The binder covers a patch of strands, loops and short helical segments on Campylobacter LolA, an outer membrane lipoprotein carrier, where oily side chains mingle with charged ones. An 82-residue minibinder meets this surface mainly through its third and fourth helices. Every structure and effect described here is a model's prediction, untested by experiment.

Target sequence: MKKIFLILVFLVNSYSSDEERLKNMIKIGNISGDFNQTKVLTSFKNPIKSEGVFKIYDKTFEQNTTKPFKASIKVNKDGVFEYKDGNFIKINSNFDEELFLNIFTLNFDKLKQNFDYKLEFEDGWRVILKPTGIMAKIFKNIEIYGKNHVKKIILNESNGDQTIYNFFNIK

Starting binder, the first incumbent: ELEFNENMRSFLSNLYTEERVEKIRELYESMPPEDREIFRGLLAIYRRKFGSIDDPELREMIREEAIRELSRFLEDQEEKRQ

Modelled complex:
Amino acid sequence: MKKIFLILVFLVNSYSSDEERLKNMIKIGNISGDFNQTKVLTSFKNPIKSEGVFKIYDKTFEQNTTKPFKASIKVNKDGVFEYKDGNFIKINSNFDEELFLNIFTLNFDKLKQNFDYKLEFEDGWRVILKPTGIMAKIFKNIEIYGKNHVKKIILNESNGDQTIYNFFNIK
Amino acid sequence: ELEFNENMRSFLSNLYTEERVEKIRELYESMPPEDREIFRGLLAIYRRKFGSIDDPELREMIREEAIRELSRFLEDQEEKRQ
Repeated sequence: MKKIFLILVFLVNSYSSDEERLKNMIKIGNISGDFNQTKVLTSFKNPIKSEGVFKIYDKTFEQNTTKPFKASIKVNKDGVFEYKDGNFIKINSNFDEELFLNIFTLNFDKLKQNFDYKLEFEDGWRVILKPTGIMAKIFKNIEIYGKNHVKKIILNESNGDQTIYNFFNIK
Repeated sequence: ELEFNENMRSFLSNLYTEERVEKIRELYESMPPEDREIFRGLLAIYRRKFGSIDDPELREMIREEAIRELSRFLEDQEEKRQ
């Protein structure tokens, strides 16, 4: 009995240790900054680019695209919202933004619902999300890079397309 | 090359009414080439997503996202072309 217990404790501590290490490398609290997004399609010669600003506050992710056209998305525990005609209106889930809230808040319990993950630590940190179940129909994998903040997210889609986000000028 | 073609009309007809598609065509033809290219890129994104996914629930989610993103772009264009 004691040997089995020690094995279980070791396995739990190993996973908790890597997650704690990552949480200790990232500044917790409100942050804001700039982002750019590049969509690379295998069959389209010009990448599709956008840019704007983002904020994390009170377990809320807010993305305000300024180019090529304005769009504002807010995500919290109550859902996903789009700014339209002076108001935030609840919409059906957008995978990217809802996923980003869980990434930026290091909500591994939520991430585990649709992904297995692997943490690596070399010159900062890297998280690889491998989709499970229905998410595998959308994503091949998701790569997340950072140091004291999330700096890059790469969405590798099952159709071979990529969406690349860079986050910079983080305050 | 950047003209409104039957492939664009056919795809948009899955998302909008015939009346709306005709208004979209008129707006598209008033766009400068750089904005036409952005619109064509948005269509390409969603056309490829629909082509790779056969699950009905995921397809409906993609359809709703396509309508939201295309409509945001088109509304922005309508404001610019006033």

What does K49R do in helix 3? It is predicted to be harmless, but no improvement. Arginine keeps lysine's positive charge and its salt bridge to target E157. Elsewhere, binder E69 pairs with target K39 while some packing against target F69 is lost. The incumbent stays.

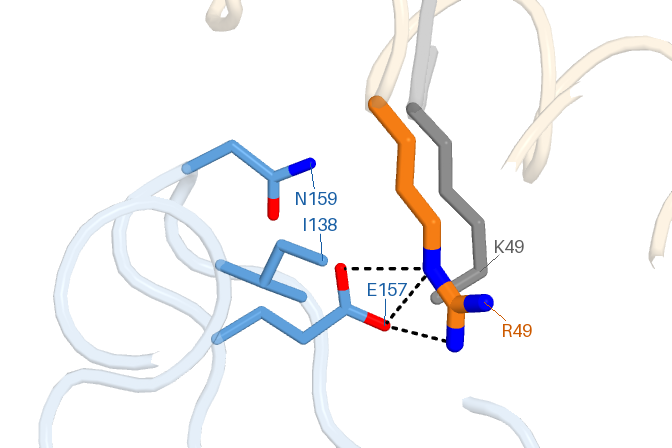
K49R beside target I138, E157 and N159, with the old side chain gray, the new one orange and target residues blue. Dashes in these pictures mark polar contacts in a single prediction; the text follows the consensus of the predictions, so the two can differ.

How does R40Q, on the same helix, fare? Little change is expected. Glutamine rests against target F44, which arginine only grazed, but the closer fit is not enough to displace the incumbent.

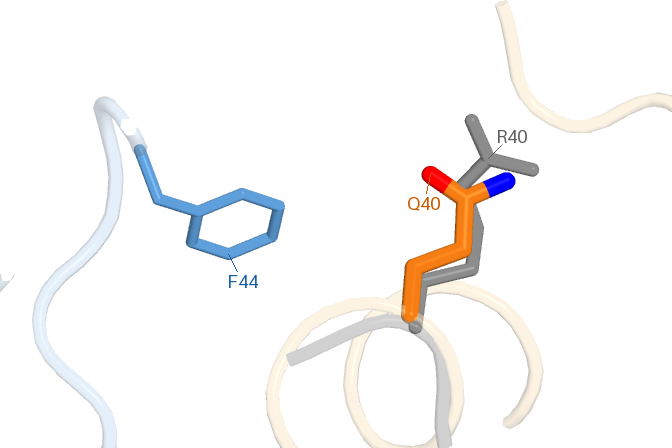
R40Q beside target F44.

What about I53V, in the binder's loop after helix 3? This trial is expected to hurt. Isoleucine brushes target K137 and I138, whereas the shorter valine reaches only K137, and binder L42 loses target F69. Even light contacts may be worth keeping.

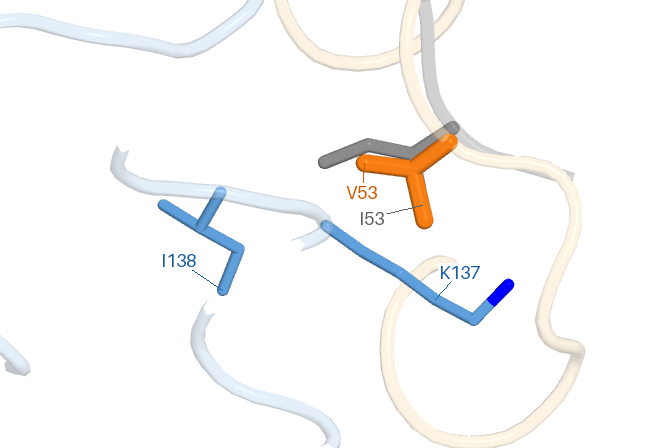
I53V near target K137 and I138.

What follows from R48H/K49T/R72M/F73I? It is predicted to impair binding severely, and the binder can no longer be placed reliably. The original R48, K49 and R72 form salt bridges with target D161, E157 and E82, while binder F73 lies against target F69. Losing those positive charges is a plausible cause, though no single mutation can be blamed.

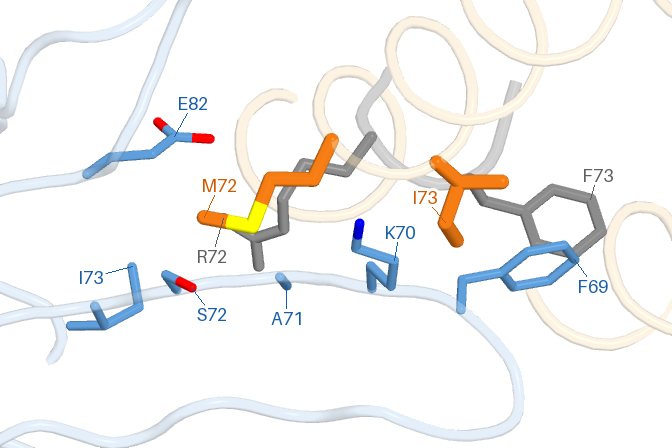
R72M/F73I near target F69, A71 and E82.

Does A44L in helix 3 make a difference? It is predicted to be neutral. Leucine fills out alanine's faint contact with target L41 and F44. The oily surfaces suit each other, yet the starting design remains the incumbent.

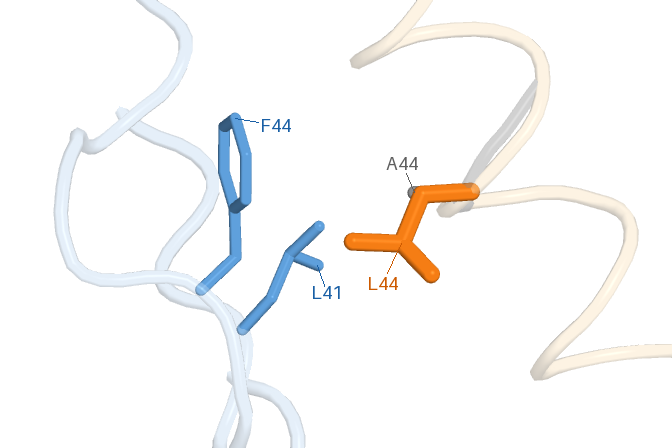
A44L beside target L41 and F44.

What happens one position along, with I45F? This mutation is predicted to improve binding. Isoleucine touches target K39, L41 and I48; phenylalanine keeps K39 and L41 and reaches E157, while binder L42 shifts from target F69 to I48. The broad ring probably covers both the leucine and the carbon stems of the charged residues more fully. This design becomes the incumbent.

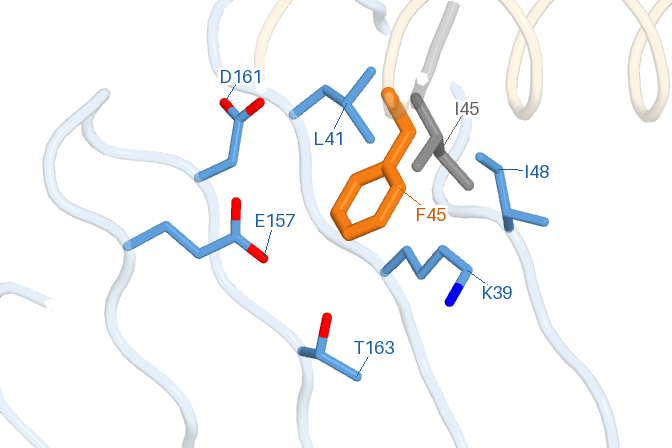
I45F among target K39, L41, I48 and E157.

How does E37R/F45Y/E64Q/E75L compare? It is expected to hurt badly. Tyrosine keeps the ring's contacts and adds a hydrogen bond to target E157, but binder K49 loses its salt bridge there. The replaced glutamates also give up their target partners: F44 and N46 for E37, N92 for E64, and K84 for E75. With so much lost together, tyrosine's own effect is unknown.

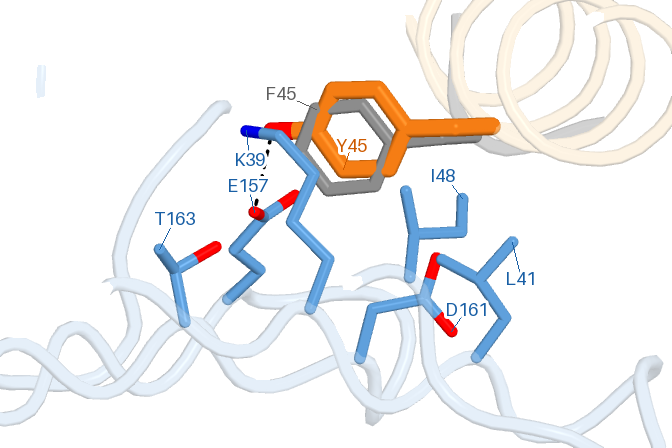
F45Y among target K39, L41, I48 and E157.

What comes of M61Q in helix 4? The prediction is essentially unchanged. Glutamine settles against target S93 and F95, which methionine only skims in the incumbent. This position apparently tolerates a polar side chain, but the mutation is not kept.

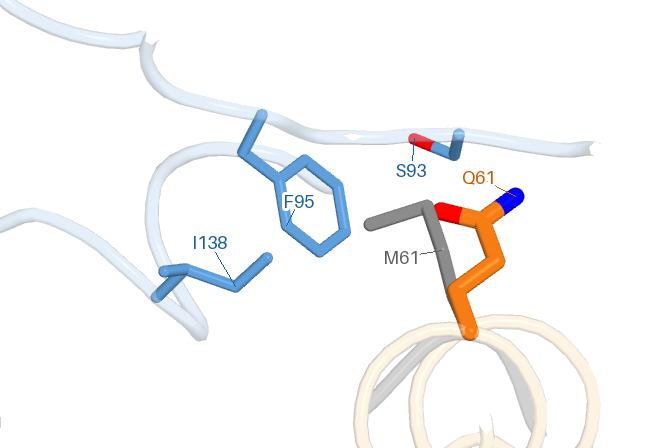
M61Q near target S93, F95 and I138.

Where does G41L/R48Y/K49Y/E65T lead? It is predicted to be very harmful, leaving no trustworthy model of the complex. Tyrosines cannot reproduce the salt bridges from binder R48 and K49 to target D161 and E157. Leucine may also crowd target L41, F44 and I48, which lie close to the glycine, while threonine replaces a glutamate lying against target N94. Their separate effects are unresolved.

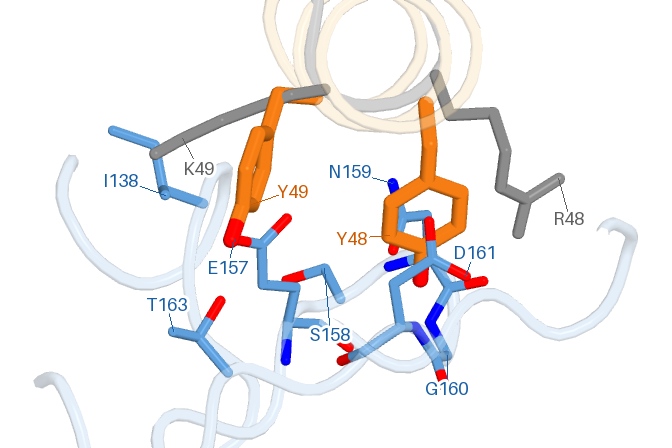
R48Y/K49Y laid onto the earlier design's pose, near target E157, N159 and D161.

What is the effect of E37D/A44L/L58M/M61F? The combination is predicted to impair binding. Aspartate keeps target F44 and N46, leucine meets target L41 and F44, and phenylalanine lies against target S93 and F95. Methionine at binder position 58 retains target I134 and I138 but loses K137. That loss may contribute, although the contacts give no clear explanation.

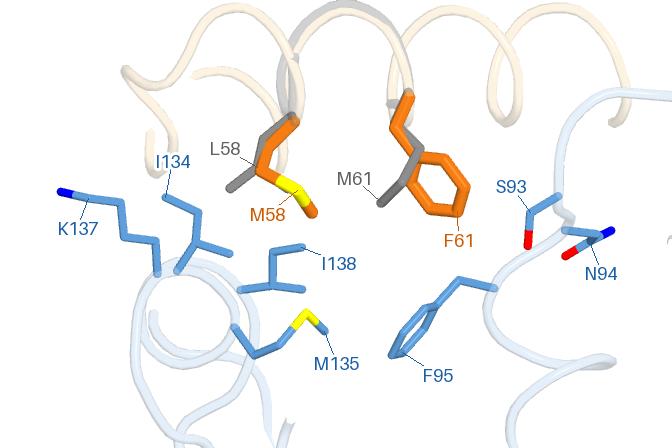
L58M/M61F near target S93, F95, I134, K137 and I138.

And E1D/R40Q/A44L/K49R? This set is expected to help. Binder position 1 stays off the interface, Q40 rests on target F44 as arginine did, and L44 covers target L41 and F44. Binder R49 keeps the bridge to target E157 and now leans on I138, as does binder I62. R40Q, A44L and K49R were each neutral in the starting design, so small gains may be adding up or may depend on binder F45. All four mutations pass into the new incumbent.

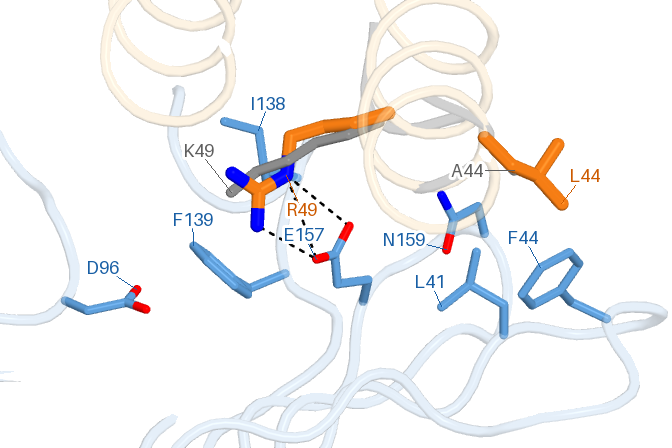
K49R/A44L near target L41, F44, I138 and E157.

What does E37D do alone? It is predicted to be harmless. The shorter acid loses touch with target F44 but still hydrogen-bonds to target N46, suggesting that either length serves. The incumbent keeps glutamate.

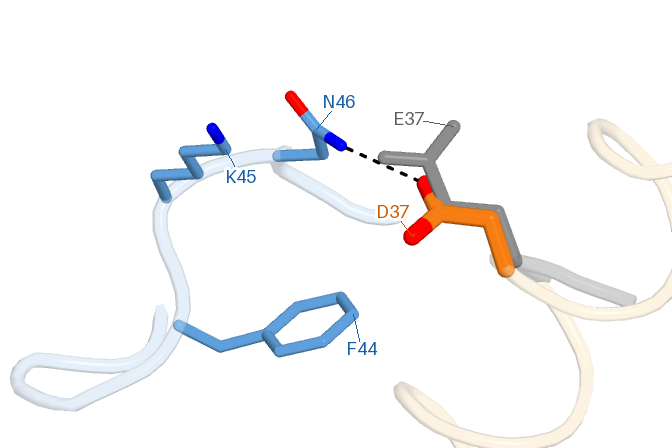
E37D near target F44, K45 and N46.

How does F45L/E64N/E69I/D76S turn out? It is predicted to be harmful. Leucine no longer reaches target E157, asparagine drops the hydrogen bond to target N92, isoleucine forfeits the salt bridge to target K39, and serine pulls back from target F69. Any of these losses could contribute.

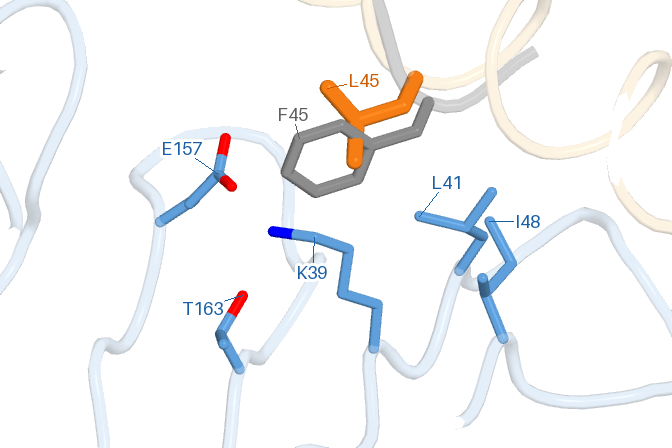
F45L among target K39, L41, I48 and E157.

What about G41S/R48E/D55N/E64I? Binding is predicted to suffer greatly, and no dependable arrangement emerges. Glutamate puts a negative charge where arginine paired with target D161, so repulsion is a reasonable suspect. However, isoleucine also cannot hydrogen-bond to target N92, serine adds bulk near target L41, and asparagine replaces an aspartate resting on target I134.

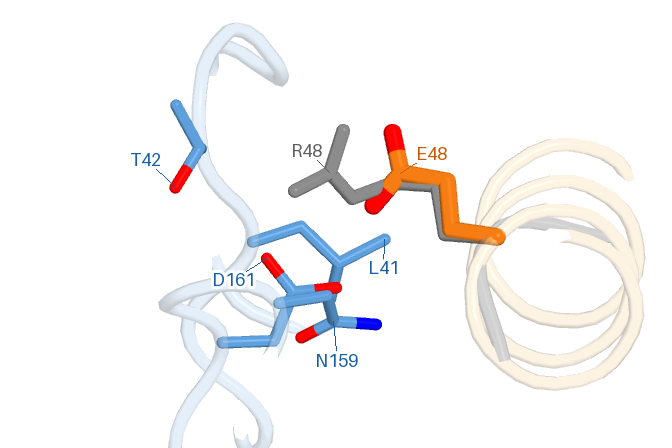
R48E laid onto the earlier design's pose, near target T42, N159 and D161.

Does N7E/Q40R/E64D/E65A shift the balance? It is expected neither to help nor to hurt. Binder position 7 is away from the target, and aspartate preserves the hydrogen bond to target N92. The restored arginine leaves target F44, while alanine replaces a glutamate that only skirted target S93, N94 and F95. Those contacts seem dispensable here, and the incumbent stands.

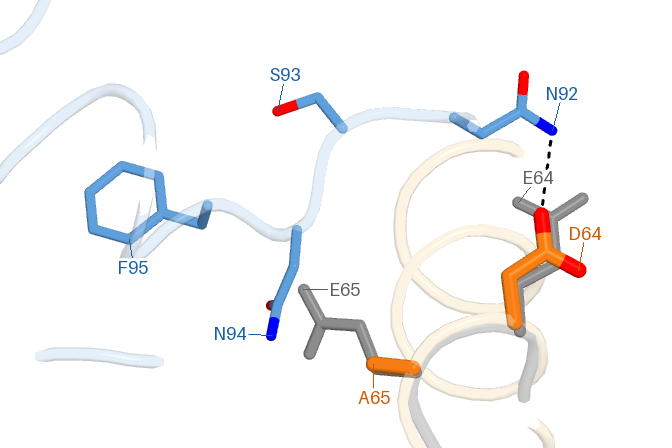
E65A/E64D near target N92, S93, N94 and F95.

What does R59K bring to helix 4? No real change is predicted, and it is not adopted. Neither side chain holds on to the target, and the charge is conserved. Binder R48 loses the hydrogen bond from its backbone to target N159, apparently at little cost.

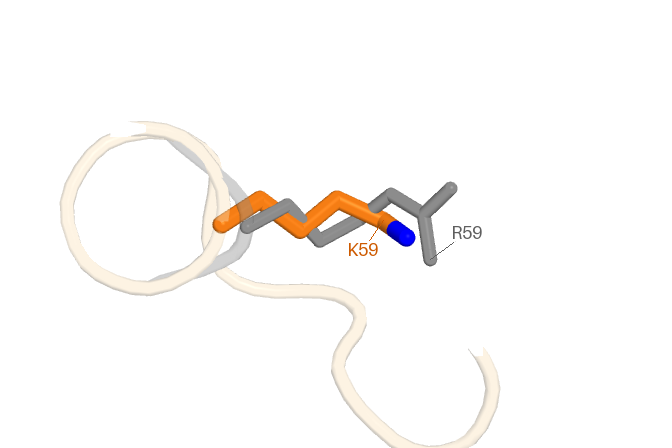
R59K, with no target residue close enough to be drawn.

What does F45L do by itself? It is predicted to impair binding sharply, more than it did in company, a difference the contacts leave unexplained. Leucine still touches target K39 and L41 but falls short of E157. Binder R49 also loses target I138, and binder R48 loses its backbone's bond to target N159. Since isoleucine also fares worse than phenylalanine, the ring's size and flat shape probably matter more than oiliness alone.

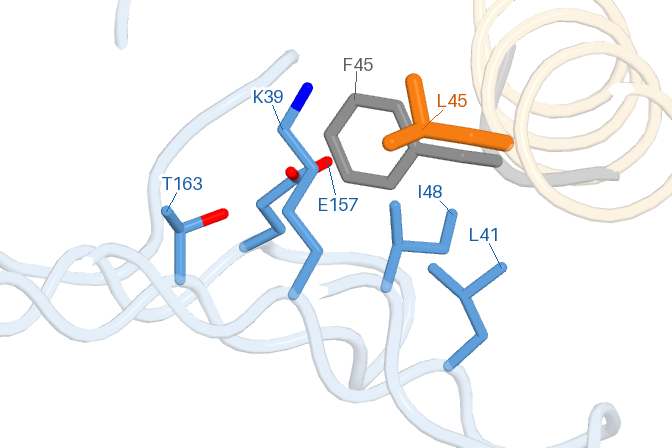
F45L alone, among target K39, L41, I48 and E157.

The best design overall carries E1D/R40Q/A44L/I45F/K49R. It is predicted to bind far better than the starting design, with a confidently modelled interface.

Final binder: DLEFNENMRSFLSNLYTEERVEKIRELYESMPPEDREIFQGLLLFYRRRFGSIDDPELREMIREEAIRELSRFLEDQEEKRQ

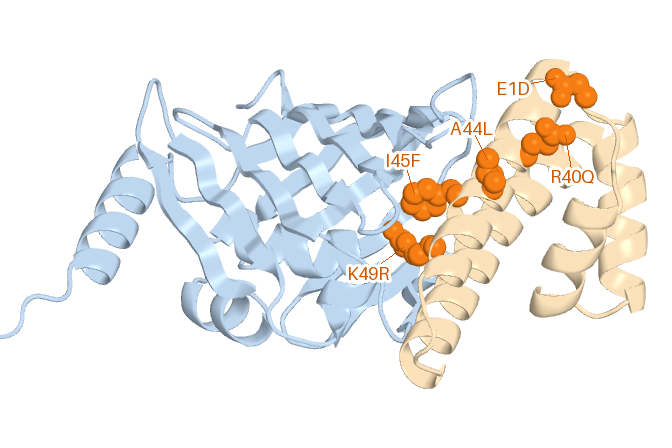
The whole final complex, with the target pale blue, the binder pale orange and side chains that differ from the start as orange spheres.

What does this target want from a binder? The predictions most clearly favor phenylalanine at binder position 45, spanning target K39, L41 and E157. Around it, they favor positive side chains at binder 48 and 49, facing target D161 and E157. Every variant lacking R48 fares far worse, though each carries other mutations too. Leucine at binder 44 suits target L41 and F44, with a benefit seen only in combination.

Further along, the favored design sets binder I53, L58 and I62 against the target's I134, K137 and I138 patch, and binder F73 against target F69. It pairs binder E69, R72 and E75 with target K39, E82 and K84, contacts never tested singly. Either acid appears to serve at binder 37 and 64, hydrogen-bonding to target N46 and N92.

The predictions argue against a smaller aliphatic residue at binder 45, shortening binder I53, or removing several charged partners at once. Replacing binder G41 also calls for caution, though the evidence comes only from combined mutations.